# Reading a Nanobody Interface on a Yippee-like Protein, One Swap at a Time

The target is the protein yippee-like from *Opuntia streptacantha*.

Target sequence: MAEEVGSRLYYCFVCRNYVGRHDDIVSKAFQAHSGRAFLFSHAENIVAGPKEDRHLLTGLHTVADVFCSDCGESLGWKYIKAYEASQKYKEGKVVLEKFKIIQDD

Starting nanobody, numbered sequentially from 1 like the target: EVQLVESGGGLVQPGGSLRLSCVGSGRGIGKAILGWYRQAPGQEPEFLARIGTRGGAVYADSVKGRFTISRDLAKSTVYLQMDYLKPEDTAVYYCNAIGITEEGEAWGQGTQVTVSS

Predicted complex (target, then binder):
């Protein structure tokens, strides 16, 4: 375990607006239709859209898509409610799609 | 309560231009992401453009280079400049706002754009 570079930051891939910290990643094992995704305990400079119910691989969830506050690019989704008890740890957390974010050097 | 009112639609010949406006009112409008969608009869709404609070914008590929979204935060107004219009741009155009509340999006009533020779 090493803090090789210090805490790394993530940015919107379109406008480079800051959206989150590496240290806030709870899981890197998420999958969106577009590819890999990271679950963050929280994200910055995002705006949530309307709530929707979605049948995900892990069961029914209520989610809202999240968008970059600066440019409006779709970046992922926020978990509002998880209906399976084992999935409740996701509530309030934000998934950002890996291809939609850029890690700083 | 957020309300959105579009204007500027009409009949235009192919190759022409129109500018749509959408005036927003209500709590939270200044923090909202604003956007434009269109819907032709019998189709799902099509995303066209969105603009954030600092003026960054994203566009659907179908309109990139022909349409320009802009906003005036002081007037709570978003614009869609539409150039080089084609018959396939004929639709009802809707203004949309997201991020006004946790549950929140708002839609305008729409304005008709007809491109026909």
């Amino acid at each position: 375990m090493a803090e090789e570079v210090g805490s790394r930051l993530y940015y919107c891939f379109v406008c480079r607006n800051y959206v989150g910290r590496h240290d806030d990643i709870v899981s890197k094992a998420f999958q969106a239709h577009s590819g890999r995704a990271f679950l963050f305990s929280h994200a910055e400079n995002i705006v949530a859209g309307p709530k929707e119910d979605r049948h995900l691989l892990t069961g029914l969830h209520t989610v809202a898509d999240v968008f970059c506050s600066d440019c409006g690019e779709s970046l992922g989704w926020k978990y509002i409610k998880a209906y399976e008890a084992s999935q409740k740890y996701k509530e309030g957390k934000v998934v950002l799609e890996k291809f939609k974010i850029i890690q700083d050097d | 309560e957020v309300q959105l009112v579009e204007s500027g639609g009409g009949l235009v010949q192919p190759g022409g231009s129109l500018r749509l406006s959408c005036v927003g009112s209500g709590r939270g409008i200044g923090k909202a992401i604003l956007g434009w969608y269109r819907q032709a009869p019998g189709q799902e709404p099509e995303f066209l453009a969105r603009i954030g609070t600092r003026g960054g914008a994203v566009y659907a590929d179908s309109v990139k280079g022909r349409f320009t979204i802009s906003r005036d935060l002081a007037k709570s107004t978003v614009y869609l400049q539409m150039d080089y219009l084609k018959p396939e741009d004929t639709a009802v155009y809707y203004c949309n706002a997201i991020g006004i509340t946790e549950e929140g999006e708002a839609w305008g009533q729409g304005t008709q754009v007809t491109v026909s020779s």

Every structure and every binding outcome described here was computed, not measured in a laboratory.

## Step 1: I98L

The swap was I98L, in the binder's CDR3. It ranked about level with the starting design, which therefore remained the running best.

I98 had packed against two hydrophobic target residues, V47 and F67. L98 kept the contact with F67 but no longer packed on V47. Leucine and isoleucine are equally greasy and nearly the same size, which probably explains why the exchange cost so little: the side chain still suited a hydrophobic patch, even with one contact fewer.

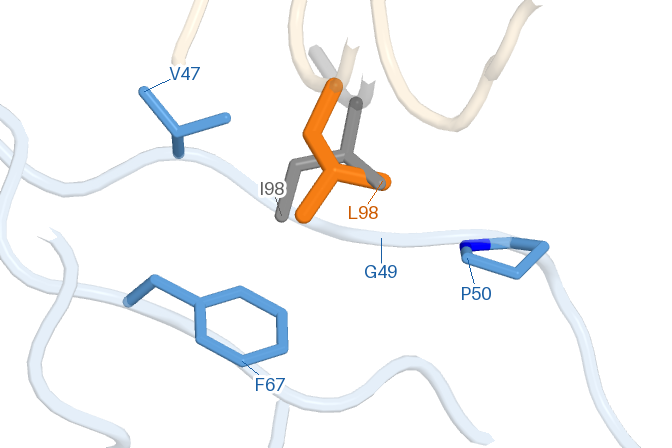
Close-up of I98L near target residues V47, G49, P50 and F67, with the old side chain in gray, the new one in orange and the target's residues in blue. Dashes in these pictures mark polar contacts in a single prediction; the text follows the consensus of the predictions, so the two can differ.

## Step 2: I33T and G56L

Two swaps were made together: I33T in CDR1 and G56L in CDR2. The pair ranked far worse than the running best and was not kept.

Before the change, I33 packed on the target's V47, F67 and G72, while the backbone of G56 hydrogen-bonded to the backbone of the target's D70. The model could not place the double variant on the target with confidence, so there are no new contacts to compare. Threonine is smaller and more polar than isoleucine, a likely handicap against V47 and F67. Even so, the trial cannot say how much of the loss belonged to either swap.

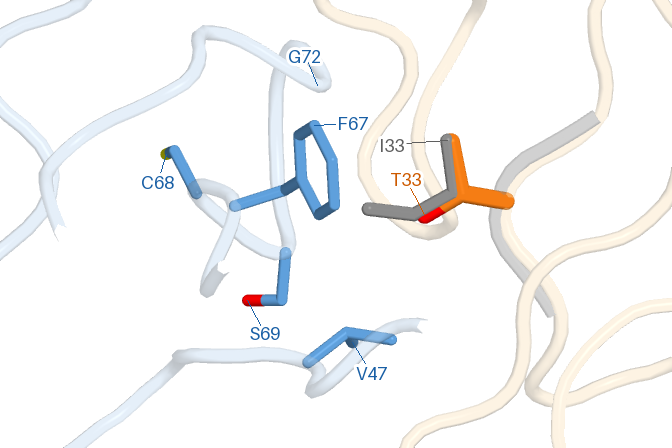
Close-up of I33T, laid onto the earlier design's pose, near target residues V47, F67, C68, S69 and G72.

## Step 3: R50Y and G52A

This step combined R50Y and G52A, both in CDR2. It was a large predicted loss, and the running best stayed the starting design.

R50 had done two jobs: its side chain packed on the target's F67 and G72, and it also hydrogen-bonded to the backbone of G72. G52 sat close by, only grazing the target's S69, D70, C71 and G72. Once again the variant had no reliable placement. Tyrosine lacks arginine's positive charge and long, flexible reach, so it may have been unable to replace both roles, but the added methyl group at position 52 could equally have mattered.

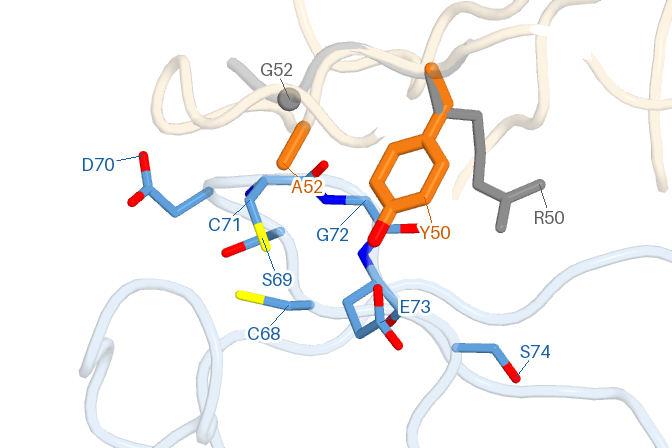
Close-up of R50Y and G52A, laid onto the earlier design's pose, near target residues C68 to S74.

## Step 4: T53R

A single swap was tested, T53R in CDR2. It was a better predicted binder than the starting design and became the new running best.

The listed contact did not change. The backbone of residue 53 hydrogen-bonded to the backbone of the target's S69 before and after, and a bond of that kind does not depend directly on the side chain. The arginine side chain brought length and positive charge but made no recorded contact of its own, so the contacts leave the gain unexplained.

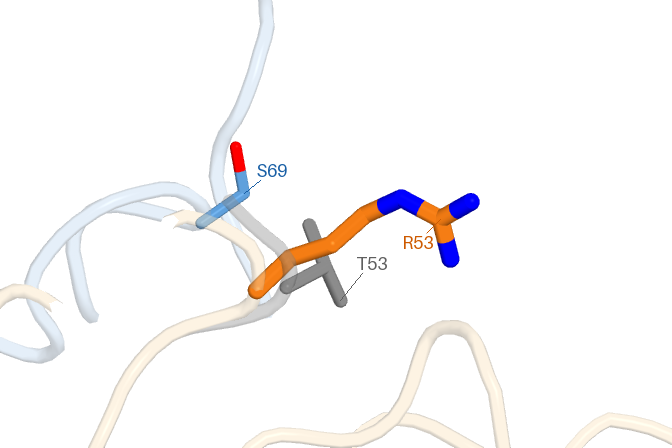
Close-up of T53R near target residue S69.

## Step 5: I98L and E105Q

Onto the design carrying R53 went two CDR3 swaps, I98L and E105Q. Together they ranked better, and both were carried forward.

In this background I98 had packed on the target's V47, G49 and F67; L98 kept only F67. Residue 105 packed on P50 either way, although glutamine removed the negative charge. I33 gained packing on F67. Elsewhere contacts disappeared: the salt bridge from R54 to the target's D70, the packing of V58 on E73, and that of E103 on K51. On balance the tally looks like a loss, so it does not account for the better rank. I98L alone had been neutral in the starting design, which hints that E105Q contributed, but E105Q was never tried by itself.

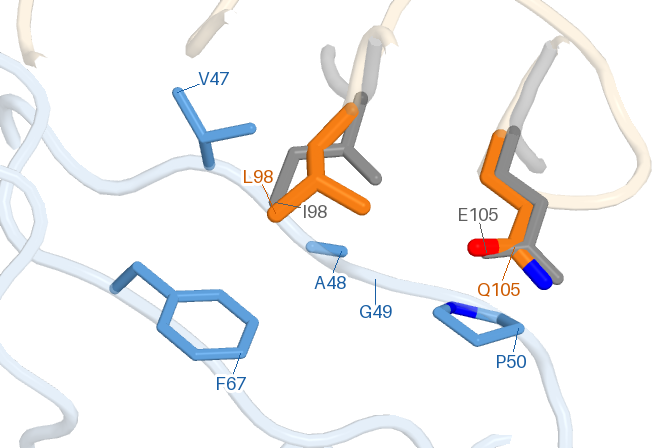
Close-up of I98L and E105Q near target residues V47, A48, G49, P50 and F67.

## Step 6: T101P

The swap was T101P, in the middle of CDR3. It was a predicted gain over the running best and was kept.

Neither T101 nor P101 had a steady contact with the target. The difference appeared two residues along, at E103, whose backbone now hydrogen-bonded to the backbones of the target's A48 and K51 while the residue also packed on K51. Proline's ring restricts the backbone, so it may have helped hold the loop in a shape that let E103 engage. If so, a residue can matter to an interface without touching the partner.

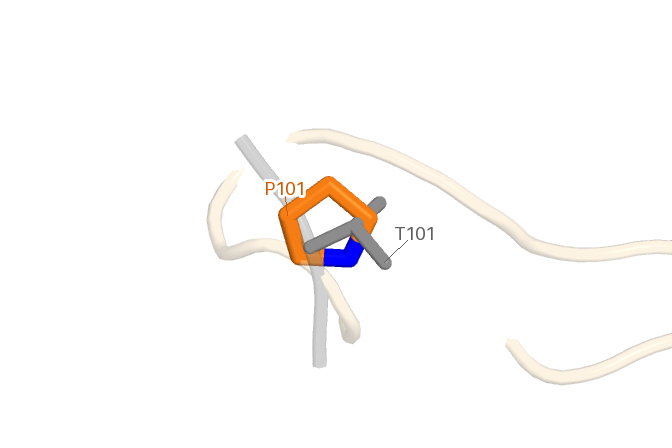
Close-up of T101P, with no target residue close enough to be drawn.

## Step 7: G56K

Next came G56K, in CDR2. It ranked worse than the running best, so G56 was retained.

G56 had offered the target a backbone hydrogen bond to the backbone of D70. With lysine there, that bond was gone, and the new side chain packed on the target's C15 and C71 instead. R54 regained its salt bridge with D70, yet this did not make up the difference. A plausible reading is that a long side chain did not fit where glycine, having none, had let the backbone come close.

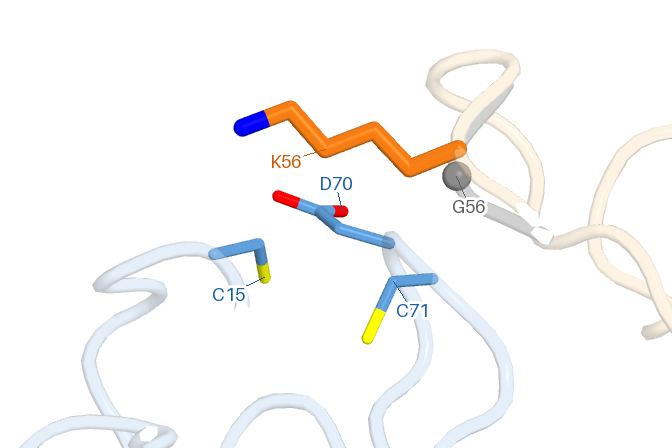
Close-up of G56K near target residues C15, D70 and C71.

## Step 8: G55F and G99S

Two glycines were replaced at once: G55F in CDR2 and G99S in CDR3. The result was a far poorer predicted binder, and the running best did not change.

G55 had only skimmed D70, and F55 did little more, grazing D70 and C71. G99 had been at the fringe of V47 and A48; S99 packed on V47. R53 gained a backbone hydrogen bond to D70, and R54 a salt bridge with the same residue. Against that, the backbone bonds from G56 to D70 and from E103 to A48 were lost. Bulky, aromatic phenylalanine may have disturbed the CDR2 loop, but the two swaps were not separated.

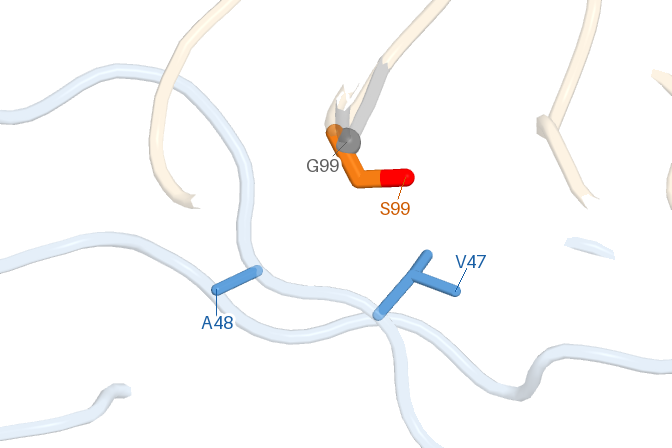
Close-up of G99S near target residues V47 and A48.

## Step 9: R54K

The swap was R54K, in CDR2. It ranked about the same as the running best, which was left as it stood.

R54 had packed on the target's D70 and formed a backbone hydrogen bond with it. K54 did both as well. Lysine and arginine are both long and positively charged, so either probably suits a position facing an acidic residue.

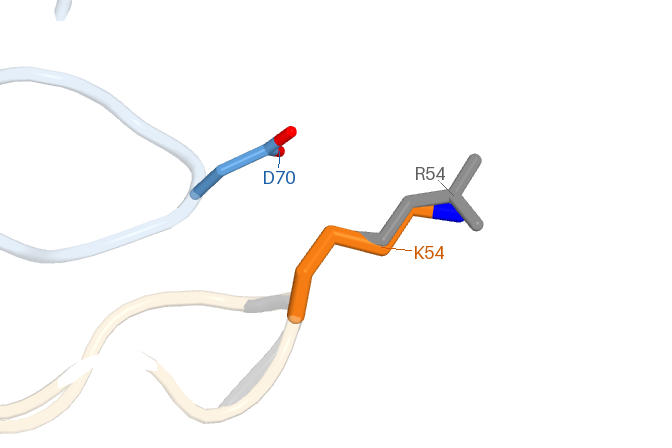
Close-up of R54K near target residue D70.

## Step 10: E103Y

At this step E103, in CDR3, was exchanged for tyrosine: E103Y. It was predicted to bind worse, and E103 stayed.

E103 had been a busy residue. Its backbone hydrogen-bonded to A48 and K51, and its side chain packed on K51 and I80 and formed a salt bridge with K78. Y103 packed more widely, on A48, K51, A64, K78 and I80, and hydrogen-bonded to K78, while neighboring E102 picked up a salt bridge with K78. The backbone bonds and E103's own salt bridge were lost. More packing did not compensate, perhaps because a negative charge suits a site with two lysines better than a neutral aromatic ring.

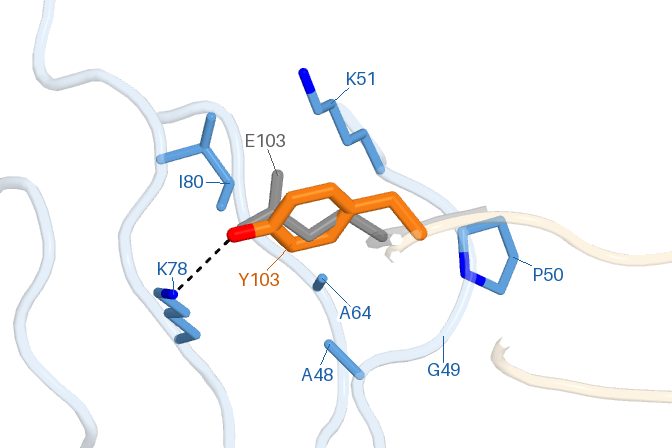
Close-up of E103Y near target residues A48, G49, P50, K51, A64, K78 and I80.

## Step 11: K31R

K31R was the swap, in CDR1. It left the predicted ranking essentially unchanged, and K31 was kept.

K31 was at the margin of the interface, just brushing the target's V47, and R31 did the same. Swapping one positive side chain for another at a place with so little contact would be expected to change little.

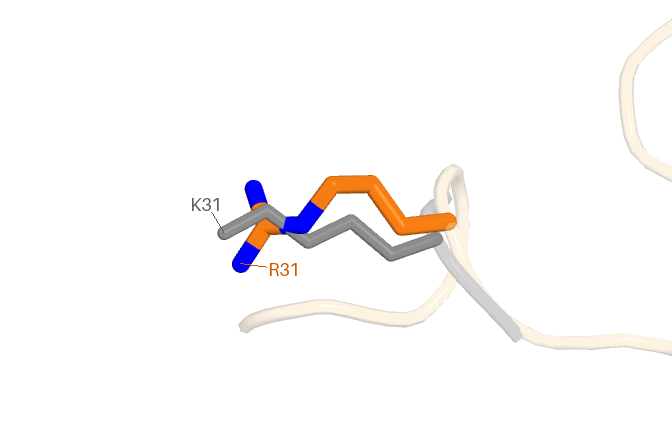
Close-up of K31R, with no target residue close enough to be drawn.

## Step 12: G56E

Position 56 in CDR2 was revisited with G56E. This ranked lower than the running best and was dropped.

The backbone hydrogen bond to D70 vanished, as it had with lysine, and E56 packed on C71. E103 also lost its backbone bond to A48. Lysine and glutamate carry opposite charges yet both ranked worse, so charge alone is an unlikely cause; what they share is a sizable side chain and the missing bond to D70.

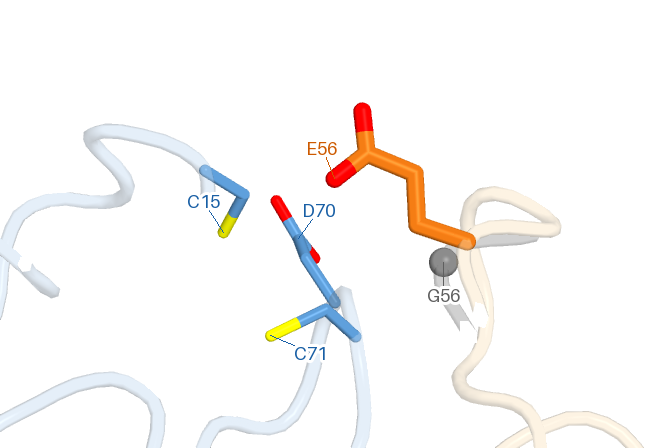
Close-up of G56E near target residues C15, D70 and C71.

## Step 13: E102D

The swap was E102D, in CDR3. It was a predicted loss, and E102 remained in the running best.

E102 had only grazed the target's K78, and D102 had no steady contact at all. The larger change was next door: E103 lost its backbone bonds to A48 and K51 and its packing on K51, while G99 gained a backbone bond to A48. Aspartate has the same charge as glutamate but is shorter, so reach, or a small shift in the loop, may be what mattered.

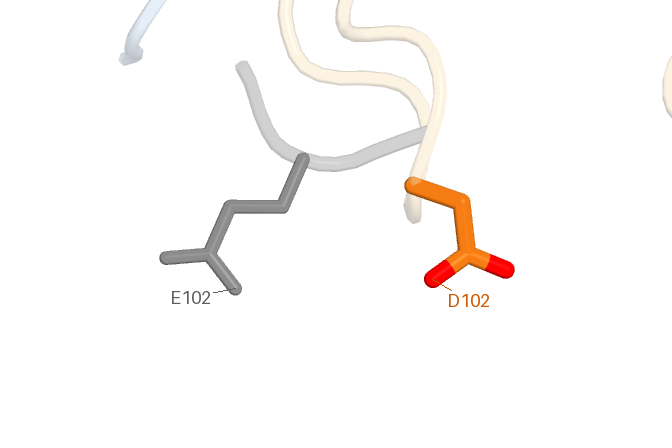
Close-up of E102D, with the old binder laid onto the new pose and no target residue close enough to be drawn.

## Step 14: G52R and G56S

Two CDR2 glycines were changed together, G52R and G56S. The pair ranked far worse, leaving the running best in place.

G52 had lain lightly against S69, D70, C71 and G72, and G56 had held its backbone bond to D70. The model gave no trustworthy placement for the variant. Arginine is very large beside glycine, so crowding at position 52 is a reasonable suspicion, but the trial does not isolate it from G56S.

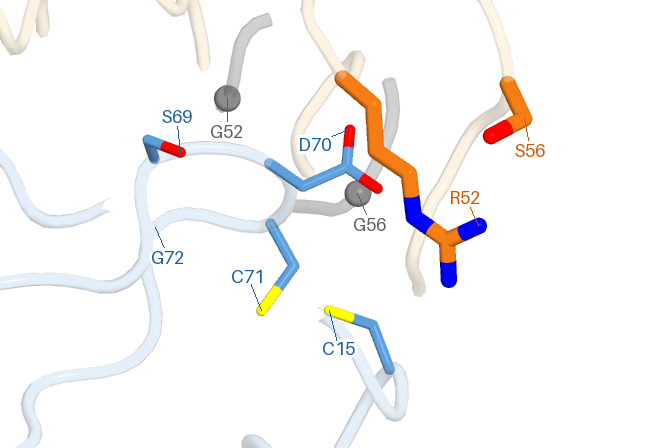
Close-up of G52R and G56S near target residues C15, S69, D70, C71 and G72.

## Step 15: R53H and G56A

This step paired R53H with G56A, again in CDR2. It was a much poorer predicted binder and was not adopted.

The contacts would not have suggested so large a drop. H53 kept the backbone bond to S69, and its side chain added packing and a hydrogen bond to the S69 backbone. A56 preserved the backbone bond to D70 and packed on D70 and C71. I33, G52 and V58 each gained a contact too. The recorded losses were two backbone bonds, R54 to D70 and E103 to A48. These may have contributed, but the size of the fall remains unexplained, as does each swap's share.

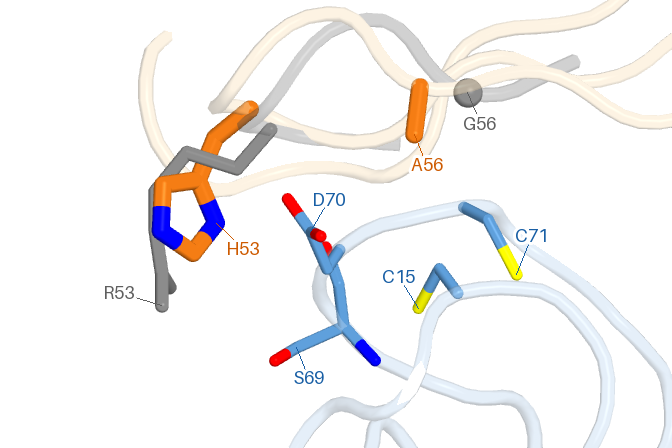
Close-up of R53H and G56A near target residues C15, S69, D70 and C71.

## Step 16: I33M and G56D

I33M in CDR1 was combined with G56D in CDR2. The outcome was a large predicted loss, and neither swap was kept.

M33 still packed on V47, F67 and G72, and added S69. D56 lost the backbone bond to D70 and packed on C71. R54 and E102 gained salt bridges, with D70 and K78 respectively, and V58 packed on G72, while E103 lost its bond to A48. Placing a negative aspartate near the target's own negative D70 was probably unfavorable, though methionine's part cannot be ruled out.

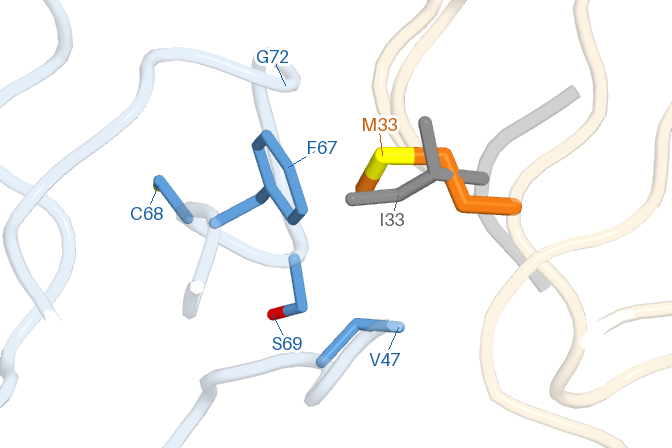
Close-up of I33M near target residues V47, F67, C68, S69 and G72.

## Step 17: L98N

The swap was L98N, in CDR3. It ranked worse than the running best, so L98 stayed.

L98 had packed on F67. N98 still touched F67 and added G49, while I33 exchanged its packing on F67 for packing on S69. Asparagine is polar, and a polar side chain against an aromatic, hydrophobic one is likely a poorer match than leucine.

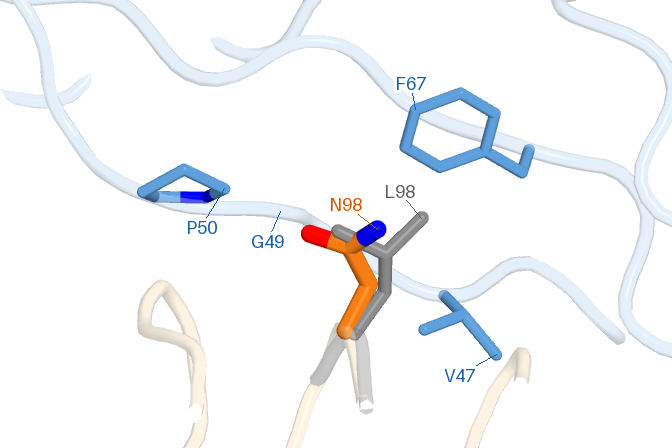
Close-up of L98N near target residues V47, G49, P50 and F67.

## The overall best design

The overall best was the design reached at step 6, carrying T53R, I98L, T101P and E105Q. It ranked far better than the start.

Final sequence: EVQLVESGGGLVQPGGSLRLSCVGSGRGIGKAILGWYRQAPGQEPEFLARIGRRGGAVYADSVKGRFTISRDLAKSTVYLQMDYLKPEDTAVYYCNALGIPEEGQAWGQGTQVTVSS

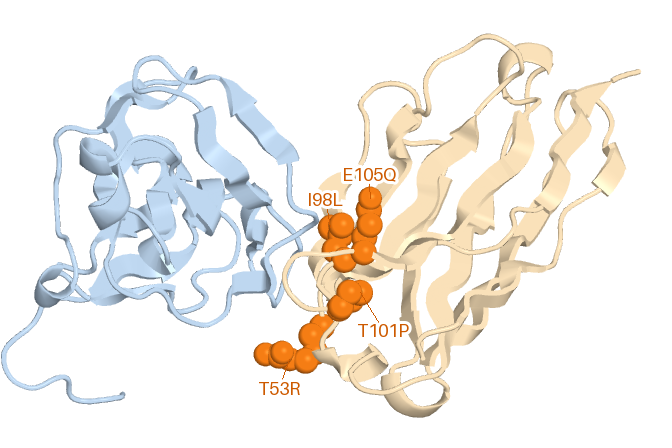
The whole final complex, with the target in pale blue, the binder in pale orange, and the side chains that differ from the start (R53, L98, P101 and Q105) as orange spheres.

## What this target wants from a binder

The predictions favor a hydrophobic center. Binder positions 33 and 98 face the target's V47 and F67. Leucine and isoleucine served about equally at 98, whereas polar asparagine ranked worse. Isoleucine is the safe choice at 33, although threonine and methionine were tried only alongside changes at G56.

Around that center, charge should be matched. Arginine at 50 reaches F67 and G72, though its one replacement came with G52A. A long positive side chain at 54 suits D70, and glutamate at 103 suits K51 and K78; tyrosine there ranked worse despite wider packing. Glutamate is also favored over aspartate at 102. Arginine at 53 is favored over threonine, for reasons the contacts do not show.

CDR2 is best left slim. Lysine and glutamate at 56 each ranked worse alone, and every other replacement there belonged to a pair that ranked far worse, even alanine, which kept the bond to D70. Glycines 52, 55 and 99 also look best left alone, with more doubt, since they were changed only in pairs.

Finally, the predictions favor protecting the CDR3 backbone that bonds to A48 and K51. Proline at 101 accompanied those bonds, and glutamine at 105 arrived in a favorable pair. What to avoid is trading backbone bonds for extra side-chain contact: on this target, that exchange repeatedly ranked worse.